Designing a minibinder for a bacterial DUF6484 protein

The target is a bacterial DUF6484 domain-containing protein, possibly just one domain of it. The site combines a largely hydrophobic strand surface with loops that carry acidic residues.

Target sequence: MQTTQIENNDTQISQKIEGVVIGLLLSINNDGSPLVAFPRNPDEAAIPARSTVAMQSKDVGCEVALMFEGGDSRMPLIIGKIQQVVTEKNAQDESANAELDGESIVLSARQNITLKCGKASITLTKSGKVILRGAYVLSRSSGVNRIKGGSVQIN

Starting binder: NDTEELKRIMEQIIPILKRFMKDMNAKQAKRLIKAAKRVLSNKAKKAAGGDPEKAEKLLKAIAKLFKEAEEALEELKEREKKQ

Predicted starting complex, target first:
């Protein structure tokens, strides 16, 4: 049922809100509840919302997808986060990425990538180093096992 | 930290608020701005940690950033007066 007398007054306060509404995550309360603002909120205060997804402090300031329990504007439910539209700037600044295209997996980061398990690790650095560290390292192939470099140092 | 997080949030939300205001009347827009500004002002006071000079500086920054949203509100009010 569509109830759409929203044009210019507050008499719509009791009207049910149906469908998905885009809101803004303004903060996360001390008890962990997200505070949201949204266009059809009749109150002058942000409303605490429940969420089907984890909310983190880095999500504050971003858009969220809302539905309303029972259509009640005082009962917002976050059902998802709106993905950032322009990610090239954000990805450049601070984050590691993983790509999965069905044929390959690409892991990238601006500073380094480290795979670690206890004392064993593989590190890739921004400067182009590949460092393997472990109490035991085995390199085995059924075909050619090739080592090339400008020099190779052993012991 | 809290101050850098507050600045990031402030810069992210103003464009979103202006977009929301395109589809609402002046009364709705005023409520939206007031709710957002109240929440960010409270965060600024917490980020200042009881330092009144730092709090005043952050609150002035909030007011400056919300100036665009408040100008959009005034334009909405003028259109409604023309009816």
């Amino acid at each position: 049922m569509q109830t759409t007398q929203i044009e210019n007054n507050d008499t719509q306060i009791s009207q049910k809100i149906e469908g998905v509404v885009i809101g803004l995550l303004l903060s996360i309360n001390n008890d962990g509840s997200p505070l949201v603002a949204f266009p059809r909120n009749p109150d002058e205060a942000a409303i605490p919302a429940r969420s089907t997804v984890a909310m983190q402090s880095k999500d504050v300031g971003c858009e969220v997808a809302l539905m309303f329990e029972g259509g009640d504007s005082r009962m917002p439910l976050i059902i998802g986060k709106i993905q950032q539209v322009v990610t090239e700037k954000n990805a450049q600044d601070e984050s590691a990425n993983a790509e999965l295209d069905g044929e390959s997996i690409v892991l990238s980061a601006r500073q380094n990538i480290t795979l670690k398990c206890g004392k064993a690790s593989i590190t890739l650095t921004k400067s182009g180093k590949v460092i393997l560290r472990g109490a035991y390292v085995l390199s085995r192939s059924s075909g050619v096992n090739r080592i090339k470099g400008g020099s190779v140092q052993i012991n | 930290n809290d101050t850098e997080e507050l600045k990031r949030i402030m810069e992210q939300i103003i464009p979103i608020l202006k977009r929301f205001m395109k589809d609402m009347n002046a009364k709705q827009a005023k409520r939206l701005i007031k709710a957002a500004k109240r929440v960010l002002s409270n965060k600024a006071k917490k980020a200042a940690g009881g330092d009144p000079e730092k709090a005043e500086k952050l609150l002035k920054a909030i007011a400056k950033l919300f100036k665009e949203a408040e100008e959009a509100l005034e334009e909405l009010k003028e259109r409604e007066k023309k009816q």

Every structure and binding outcome here comes from computational prediction, not measurement.

The binder's first helix crosses target Val60, Gly61, Leu24 and Glu63. Its second helix meets target Leu26 and the loop from Asn41 to Ala45. Each mutant is built from and compared with the best design so far, called the reference.

Binder Gln12 and Ile13 in helix 1 rest on target Gly61, with Ile13 also on Leu24, while Lys27 and Gln28 in helix 2 graze target Asp10 and Pro39. Suppose Q12N, I13L, K27R and Q28F were introduced. What would happen to binding?

It would probably weaken greatly. The mutant cannot be placed reliably on the target, so no contacts are available to explain the loss or single out a mutation. The starting binder remains the reference.

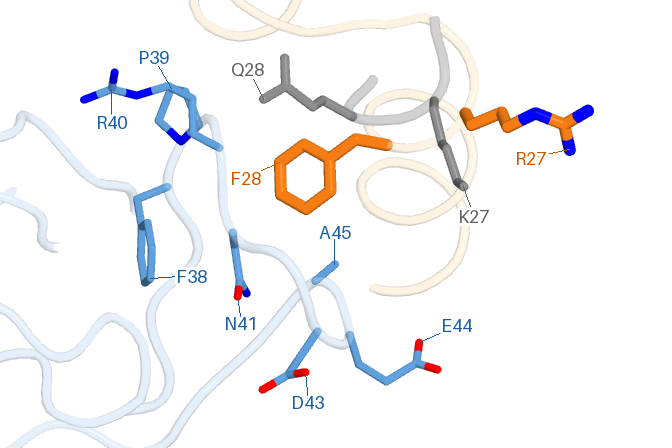
Q28F and K27R near target Pro39, Arg40 and Asn41, with old side chains gray, new ones orange and target residues blue. Dashes in these pictures mark polar contacts in a single prediction; the text goes by what most predictions agree on, which may be fewer bonds.

Binder Phe20 in helix 1 lies against target Ile22, Gly23, Leu24 and Pro39. Would you expect F20W to destabilise the complex?

No, the complex is likely stabilised, and this mutant becomes the reference. Tryptophan keeps those contacts, reaches target Phe38 and hydrogen-bonds to Glu63. Its larger ring and NH donor plausibly suit a hydrophobic patch with an acidic edge.

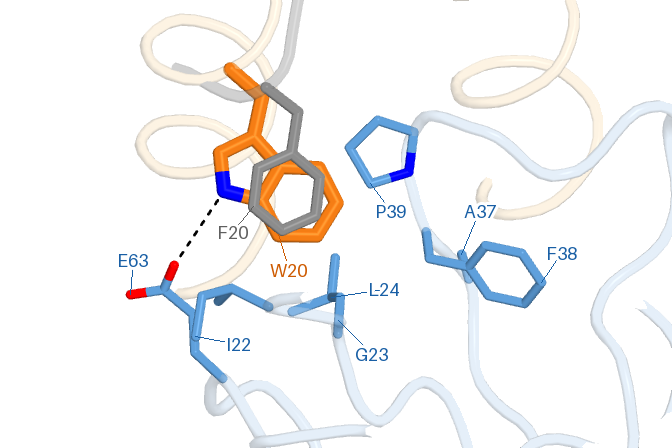
F20W among target Ile22, Leu24, Phe38, Pro39 and Glu63.

Binder Ile13 sits on target Leu24 and Gly61. In helix 2, Lys34 forms a salt bridge with target Glu44, Lys27 grazes Asp10, and Lys43 skims Leu26 and Ser27. Do I13V, K27A, K34R and K43E together strengthen binding?

Yes, predicted binding strengthens, and all four enter the reference. Val13 adds target Leu26 to its contacts, Arg34 keeps the salt bridge, Glu43 settles against target Ser27, and Ala27 has no lasting contact. Binder Val39 also reaches target Leu35. A closer fit around target Leu26 may be responsible, though no mutation can be credited alone.

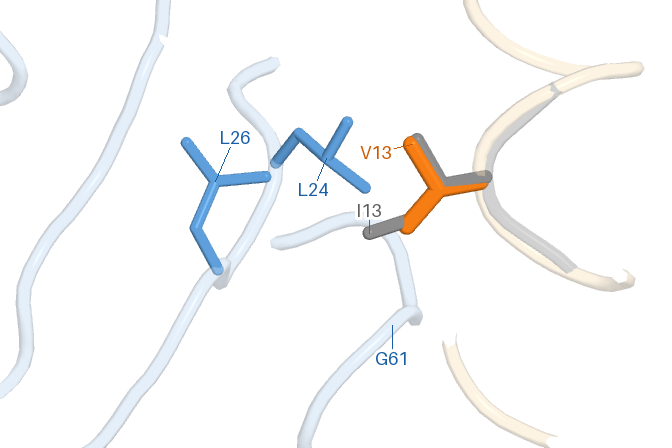
I13V beside target Leu24, Leu26 and Gly61.

Binder Arg38 in helix 2 brushes target Glu44 and Ala45, while Ala27 and the helix 3 residues Ala69 and Lys81 have no regular target partner. If I introduce A27E, R38N, A69P and K81A, does binding go down?

No, it is predicted to hold steady, and the reference stays. Asn38 only brushes target Glu44, and the other new residues remain clear. Binder Lys30 gains a salt bridge to Glu44 as Val39 loses target Leu35. Proline usually disrupts helices, but no net cost shows here.

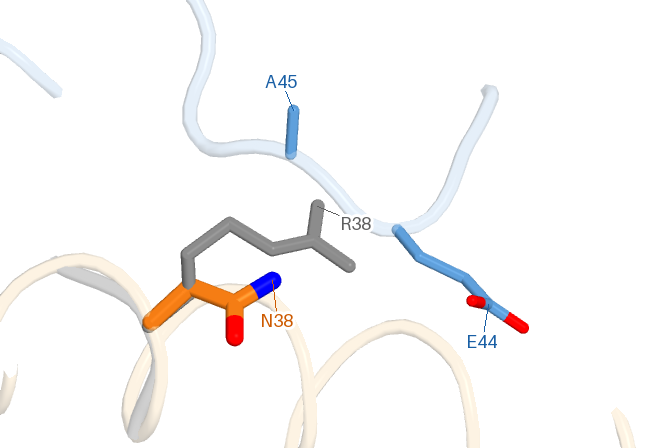
R38N near target Glu44 and Ala45.

Binder Leu40 in helix 2 only just reaches target Leu26. Suppose L40M were introduced. What would happen to binding?

Probably little change at all, so leucine stays. The flexible methionine lies more fully against Leu26, and binder Trp20 and Ala35 gain contacts, but Val39 loses target Leu35. The packing seems to be redistributed without net benefit.

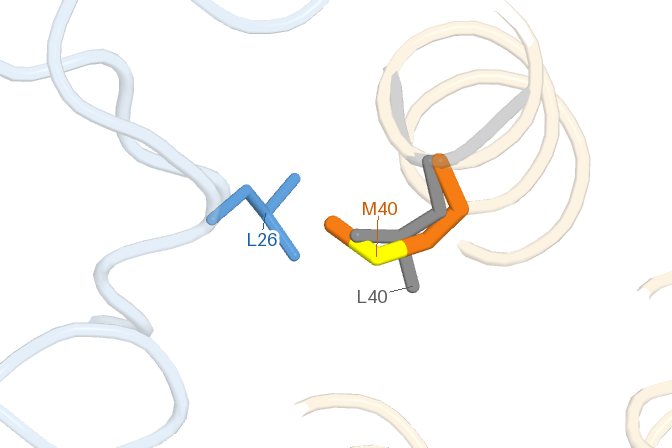
L40M beside target Leu26.

Binder Val13 touches target Leu24, Leu26 and Gly61. In helix 2, Arg31 lies along target Pro42 to Glu44 and hydrogen-bonds to the Asn41 backbone, Arg38 skims that loop, and Val39 meets target Leu26 and Leu35. Would you expect V13I, R31Y, R38K and V39A to destabilise the complex?

Yes, it is likely destabilised, and the mutant is dropped. Ile13 loses target Leu26, Ala39 loses Leu35, and Tyr31 follows the loop without the hydrogen bond, while Lys38 stays marginal. Thinner hydrophobic packing and the missing bond could both contribute.

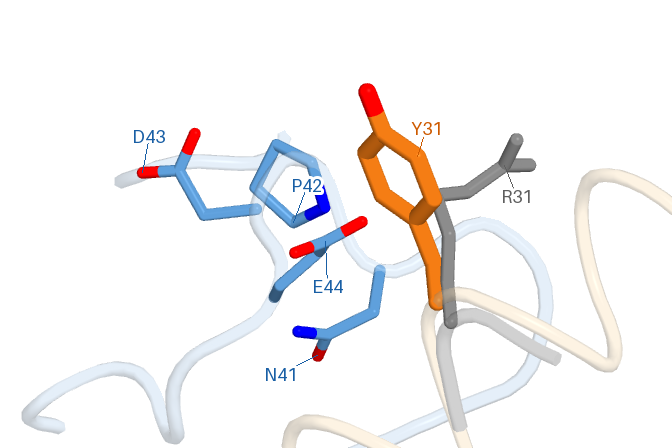
R31Y along target Asn41, Pro42, Asp43 and Glu44.

Binder Lys60 in helix 3 makes no persistent contact with the target. Does K60E strengthen binding?

No, predicted binding stays about the same, and the reference stands. Glutamate finds no target partner either, which probably explains why reversing the charge matters so little.

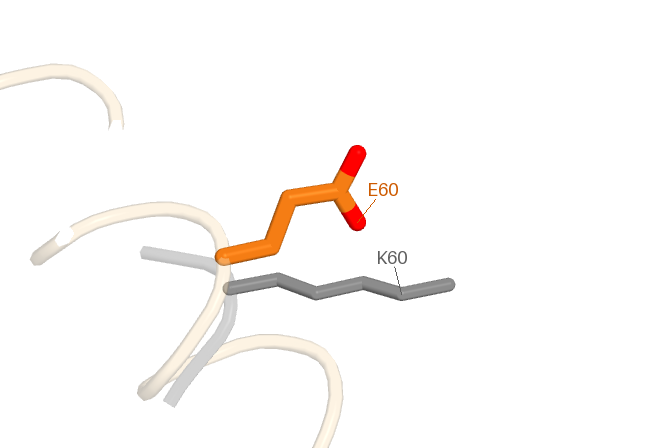
K60E, with no target residue close enough to be drawn.

In helix 1, binder Glu5 grazes target Ser57 and Ile16 rests on Leu24 and Glu63. In helix 2, Leu32 skims target Ala37 and Phe38, and Ala36 meets Leu26. If I introduce E5D, I16V, L32I and A36S, does binding go down?

Yes, it is predicted to drop, so none is kept. Val16 and Ser36 retain their partners, Ile32 packs more fully, and Asp5 loses touch. Binder Trp20 loses its hydrogen bond to target Glu63. That loss, or a polar serine against target Leu26, may account for the decline.

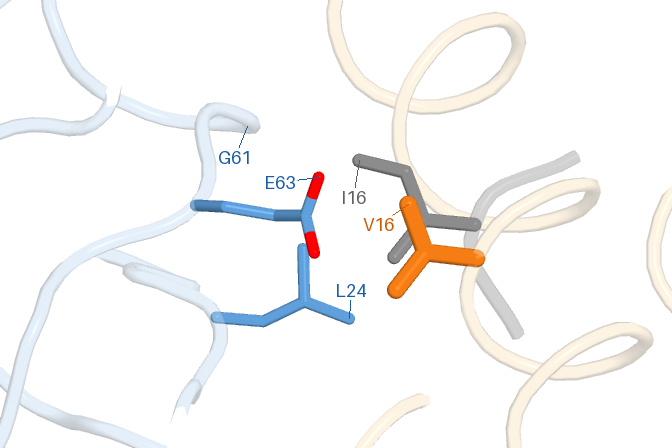
I16V near target Leu24, Gly61 and Glu63.

Binder Ile9 in helix 1 leans on target Val60. Suppose I9V were introduced. What would happen to binding?

Probably very little, and isoleucine stays. Valine still meets Val60, and binder Arg8 gains a hydrogen bond to the target Ser57 backbone. A smaller branched hydrophobic residue appears sufficient.

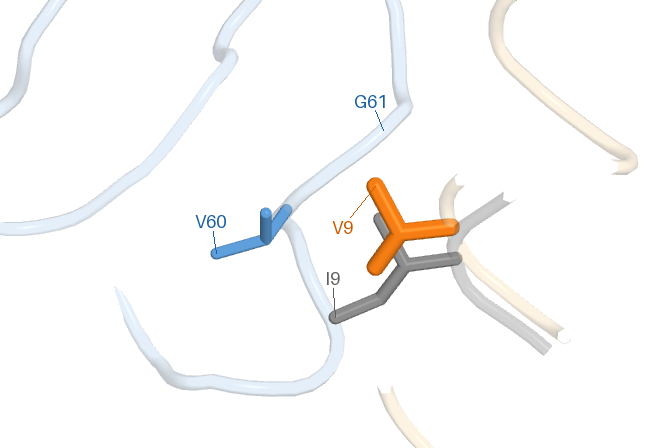
I9V beside target Val60 and Gly61.

Binder Arg19 in helix 1 forms a salt bridge with target Glu63, which also accepts the hydrogen bond from Trp20. Binder Arg31 holds the target loop at Asn41, and Glu43 touches target Ser27. Would you expect R19L, W20F, R31Q and E43D to destabilise the complex?

Yes, it is likely destabilised severely, and the reference is unchanged. No dependable bound arrangement emerges, so the new contacts are unknown. Neither leucine nor phenylalanine can offer Glu63 a polar side chain, a plausible cause that cannot be separated from the other mutations.

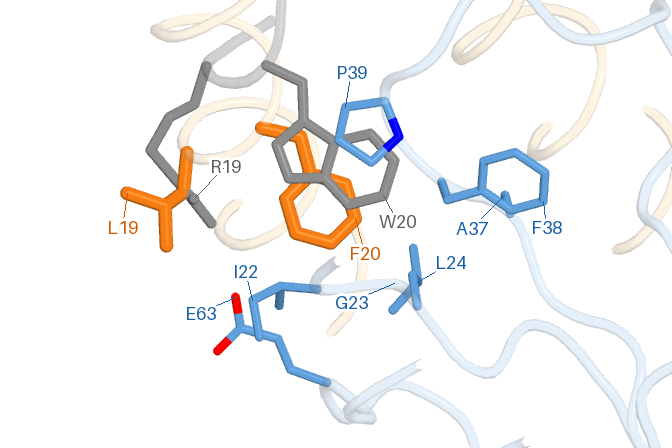
W20F and R19L near target Ile22, Leu24, Pro39 and Glu63.

Binder Glu75 lies in helix 3, outside the interface. Does E75K strengthen binding?

No, computed binding is about the same, and the mutation is not kept. Lysine also makes no lasting target contact, so its charge presumably has little to act on. Binder Val39 loses target Leu35 without evident cost.

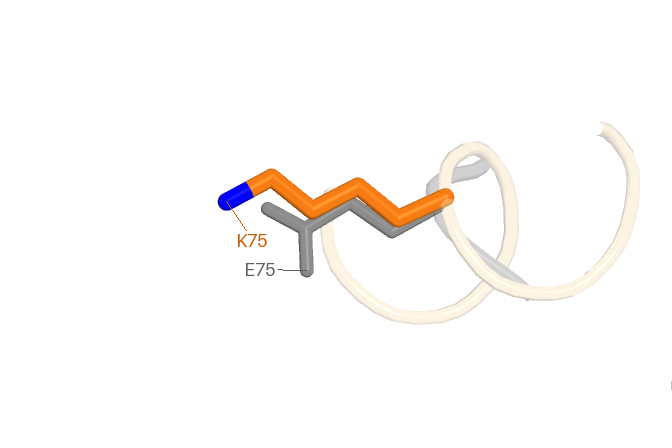
E75K, with the old binder laid onto the new pose and no target residue near enough to draw.

In helix 1, binder Ile9, Leu17 and Arg19 engage target Val60, Leu24 and Glu63 respectively, while Leu32 in helix 2 skims target Ala37 and Phe38. If I introduce I9W, L17M, R19F and L32F, does binding go down?

Yes, predicted binding drops sharply, and the mutant is discarded. Trp9 keeps target Val60, reaches Leu26 and hydrogen-bonds to its backbone, and Phe32 meets target Ala37. However, Met17 and Phe19 disengage, and binder Val13 and Val39 lose target Leu26 and Leu35 respectively. The added bulk may disturb the close fit, compounding the loss of the salt bridge.

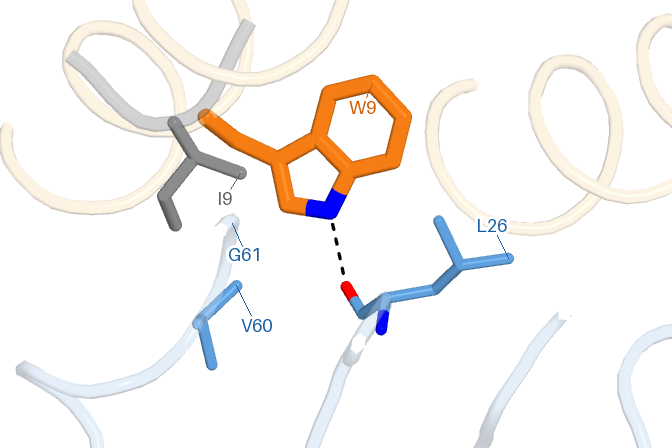
I9W near target Leu26, Val60 and Gly61.

Binder Gln28 in helix 2 lightly touches target Pro39 and Arg40. Suppose Q28S were introduced. What would happen to binding?

It would probably change little, so glutamine stays. Serine still grazes Pro39, while binder Arg31 gains a hydrogen bond to the target Pro42 backbone and Val13 loses Gly61. The longer side chain seems to add little at this edge.

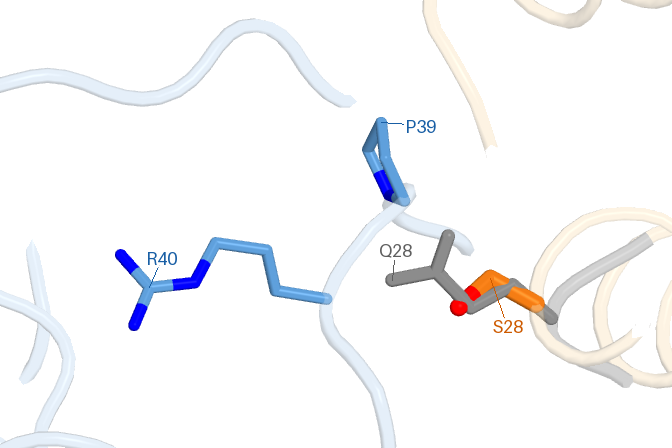
Q28S beside target Pro39 and Arg40.

Binder Ala35 in helix 2 sits against target Ala45. Would you expect A35Y to destabilise the complex?

Yes, it is likely destabilised greatly, and alanine stays. Tyrosine hydrogen-bonds to the backbone of target Val36 and Ile47 and touches Ala37 and Glu44 to Ala46. Yet binder Trp20 loses target Ile22, and Arg31 loses its hold on Asn41 and Pro42. The large ring probably acts as a wedge, making its own contacts at the expense of the surrounding fit.

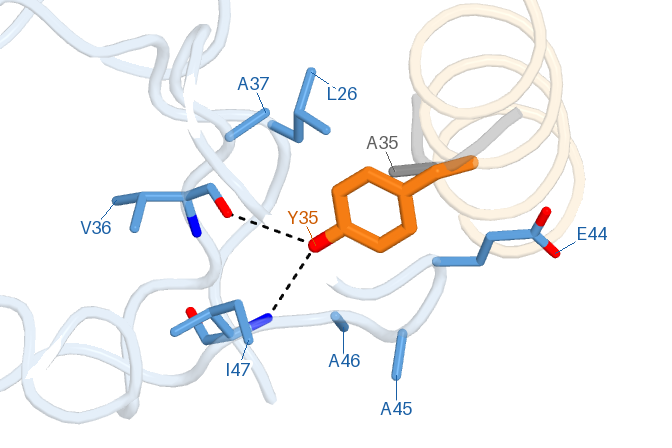
A35Y among target Val36, Ala37, Glu44, Ala45, Ala46 and Ile47.

Binder Glu5 grazes target Ser57, Leu17 rests on Leu24, Arg19 pairs with Glu63, and Arg31 bonds to the Asn41 backbone. Do E5N, L17V, R19Y and R31Y strengthen binding?

No, predicted binding gets weaker, and the reference stands. Asn5 and Tyr19 lack steady partners, Val17 scarcely reaches target Leu24, and Tyr31 lies on the loop without hydrogen-bonding. Target Glu63 loses its bond to binder Trp20 along with the salt bridge. These losses may outweigh a new salt bridge from binder Arg38 to target Glu44.

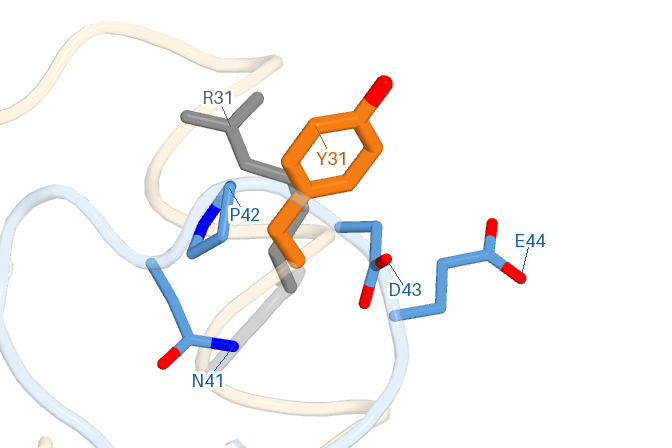
R31Y beside target Asn41 to Glu44.

Binder Glu43 in helix 2 lies against target Ser27. If I introduce E43D, does binding go down?

No, it is expected to hold steady, and glutamate is retained. The shorter aspartate hydrogen-bonds to Ser27, apparently an even exchange for the earlier packing.

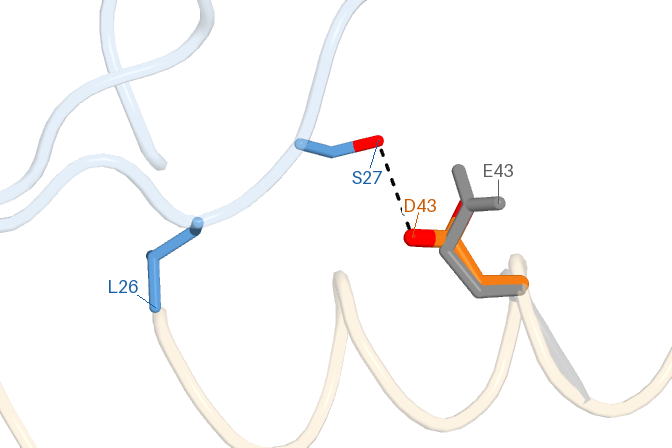
E43D near target Leu26 and Ser27, with the old binder laid onto the new pose.

Binder Arg31 stretches along target Pro42, Asp43 and Glu44 and bonds to the Asn41 backbone. Suppose R31K were introduced. What would happen to binding?

Probably little change, and arginine stays. Lysine bonds to the Pro42 backbone instead and still lies against Pro42 and Asp43. Either long, positive hydrogen-bond donor seems to suit this acidic loop.

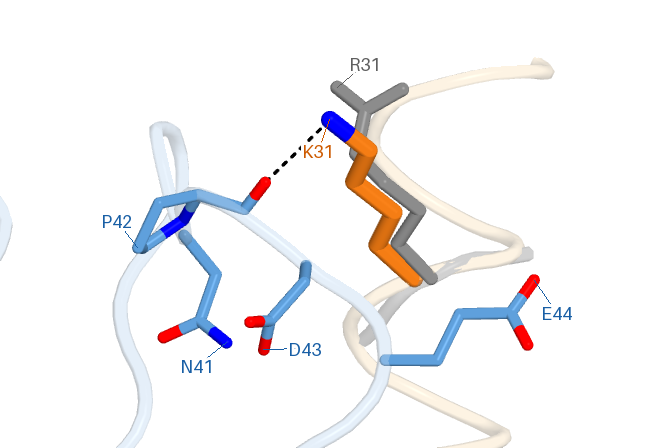
R31K along target Asn41, Pro42, Asp43 and Glu44.

Binder Ile9 makes a hydrophobic contact with target Val60. Would you expect I9K to destabilise the complex?

Yes, it is likely destabilised, so isoleucine is kept. Lysine still touches Val60 and adds a hydrogen bond to target Ser57, so the contacts alone do not explain the loss. Since valine is tolerated, the cost may lie in placing a charge at a hydrophobic contact near target Lys58.

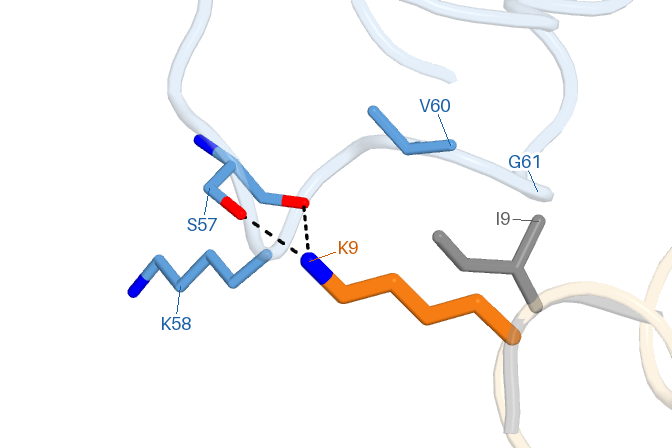
I9K near target Ser57, Lys58, Val60 and Gly61.

The best design overall carries I13V, F20W, K27A, K34R and K43E. It is predicted to bind better than the starting binder, with a confidently modelled interface.

Final binder: NDTEELKRIMEQVIPILKRWMKDMNAAQAKRLIRAAKRVLSNEAKKAAGGDPEKAEKLLKAIAKLFKEAEEALEELKEREKKQ

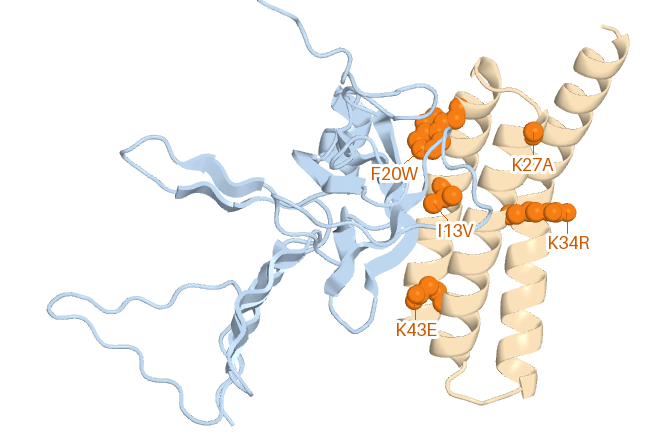
The whole final complex, with the target pale blue, the binder pale orange and side chains that differ from the start as orange spheres.

The predictions favor tryptophan at binder position 20, where it covers the target patch around Leu24 and Pro39 and bonds to Glu63 alongside binder Arg19. Every mutant lacking Arg19 fares worse, although each carries other mutations too. Moderately sized hydrophobic residues at binder positions 9, 13, 16, 17 and 39 cover target Val60, Leu24 and Leu26, with small alanines at 35 and 36. Positive side chains at binder positions 31 and 34 suit the acidic loop, and either acidic residue at 43 serves beside target Ser27.

The predictions argue against a bulky ring at binder position 35, lysine at 9, and combinations that strip target Glu63 of its polar partners. The changes tried in helix 3 offer no predicted gain, and new contacts appear worthwhile only when the existing fit survives.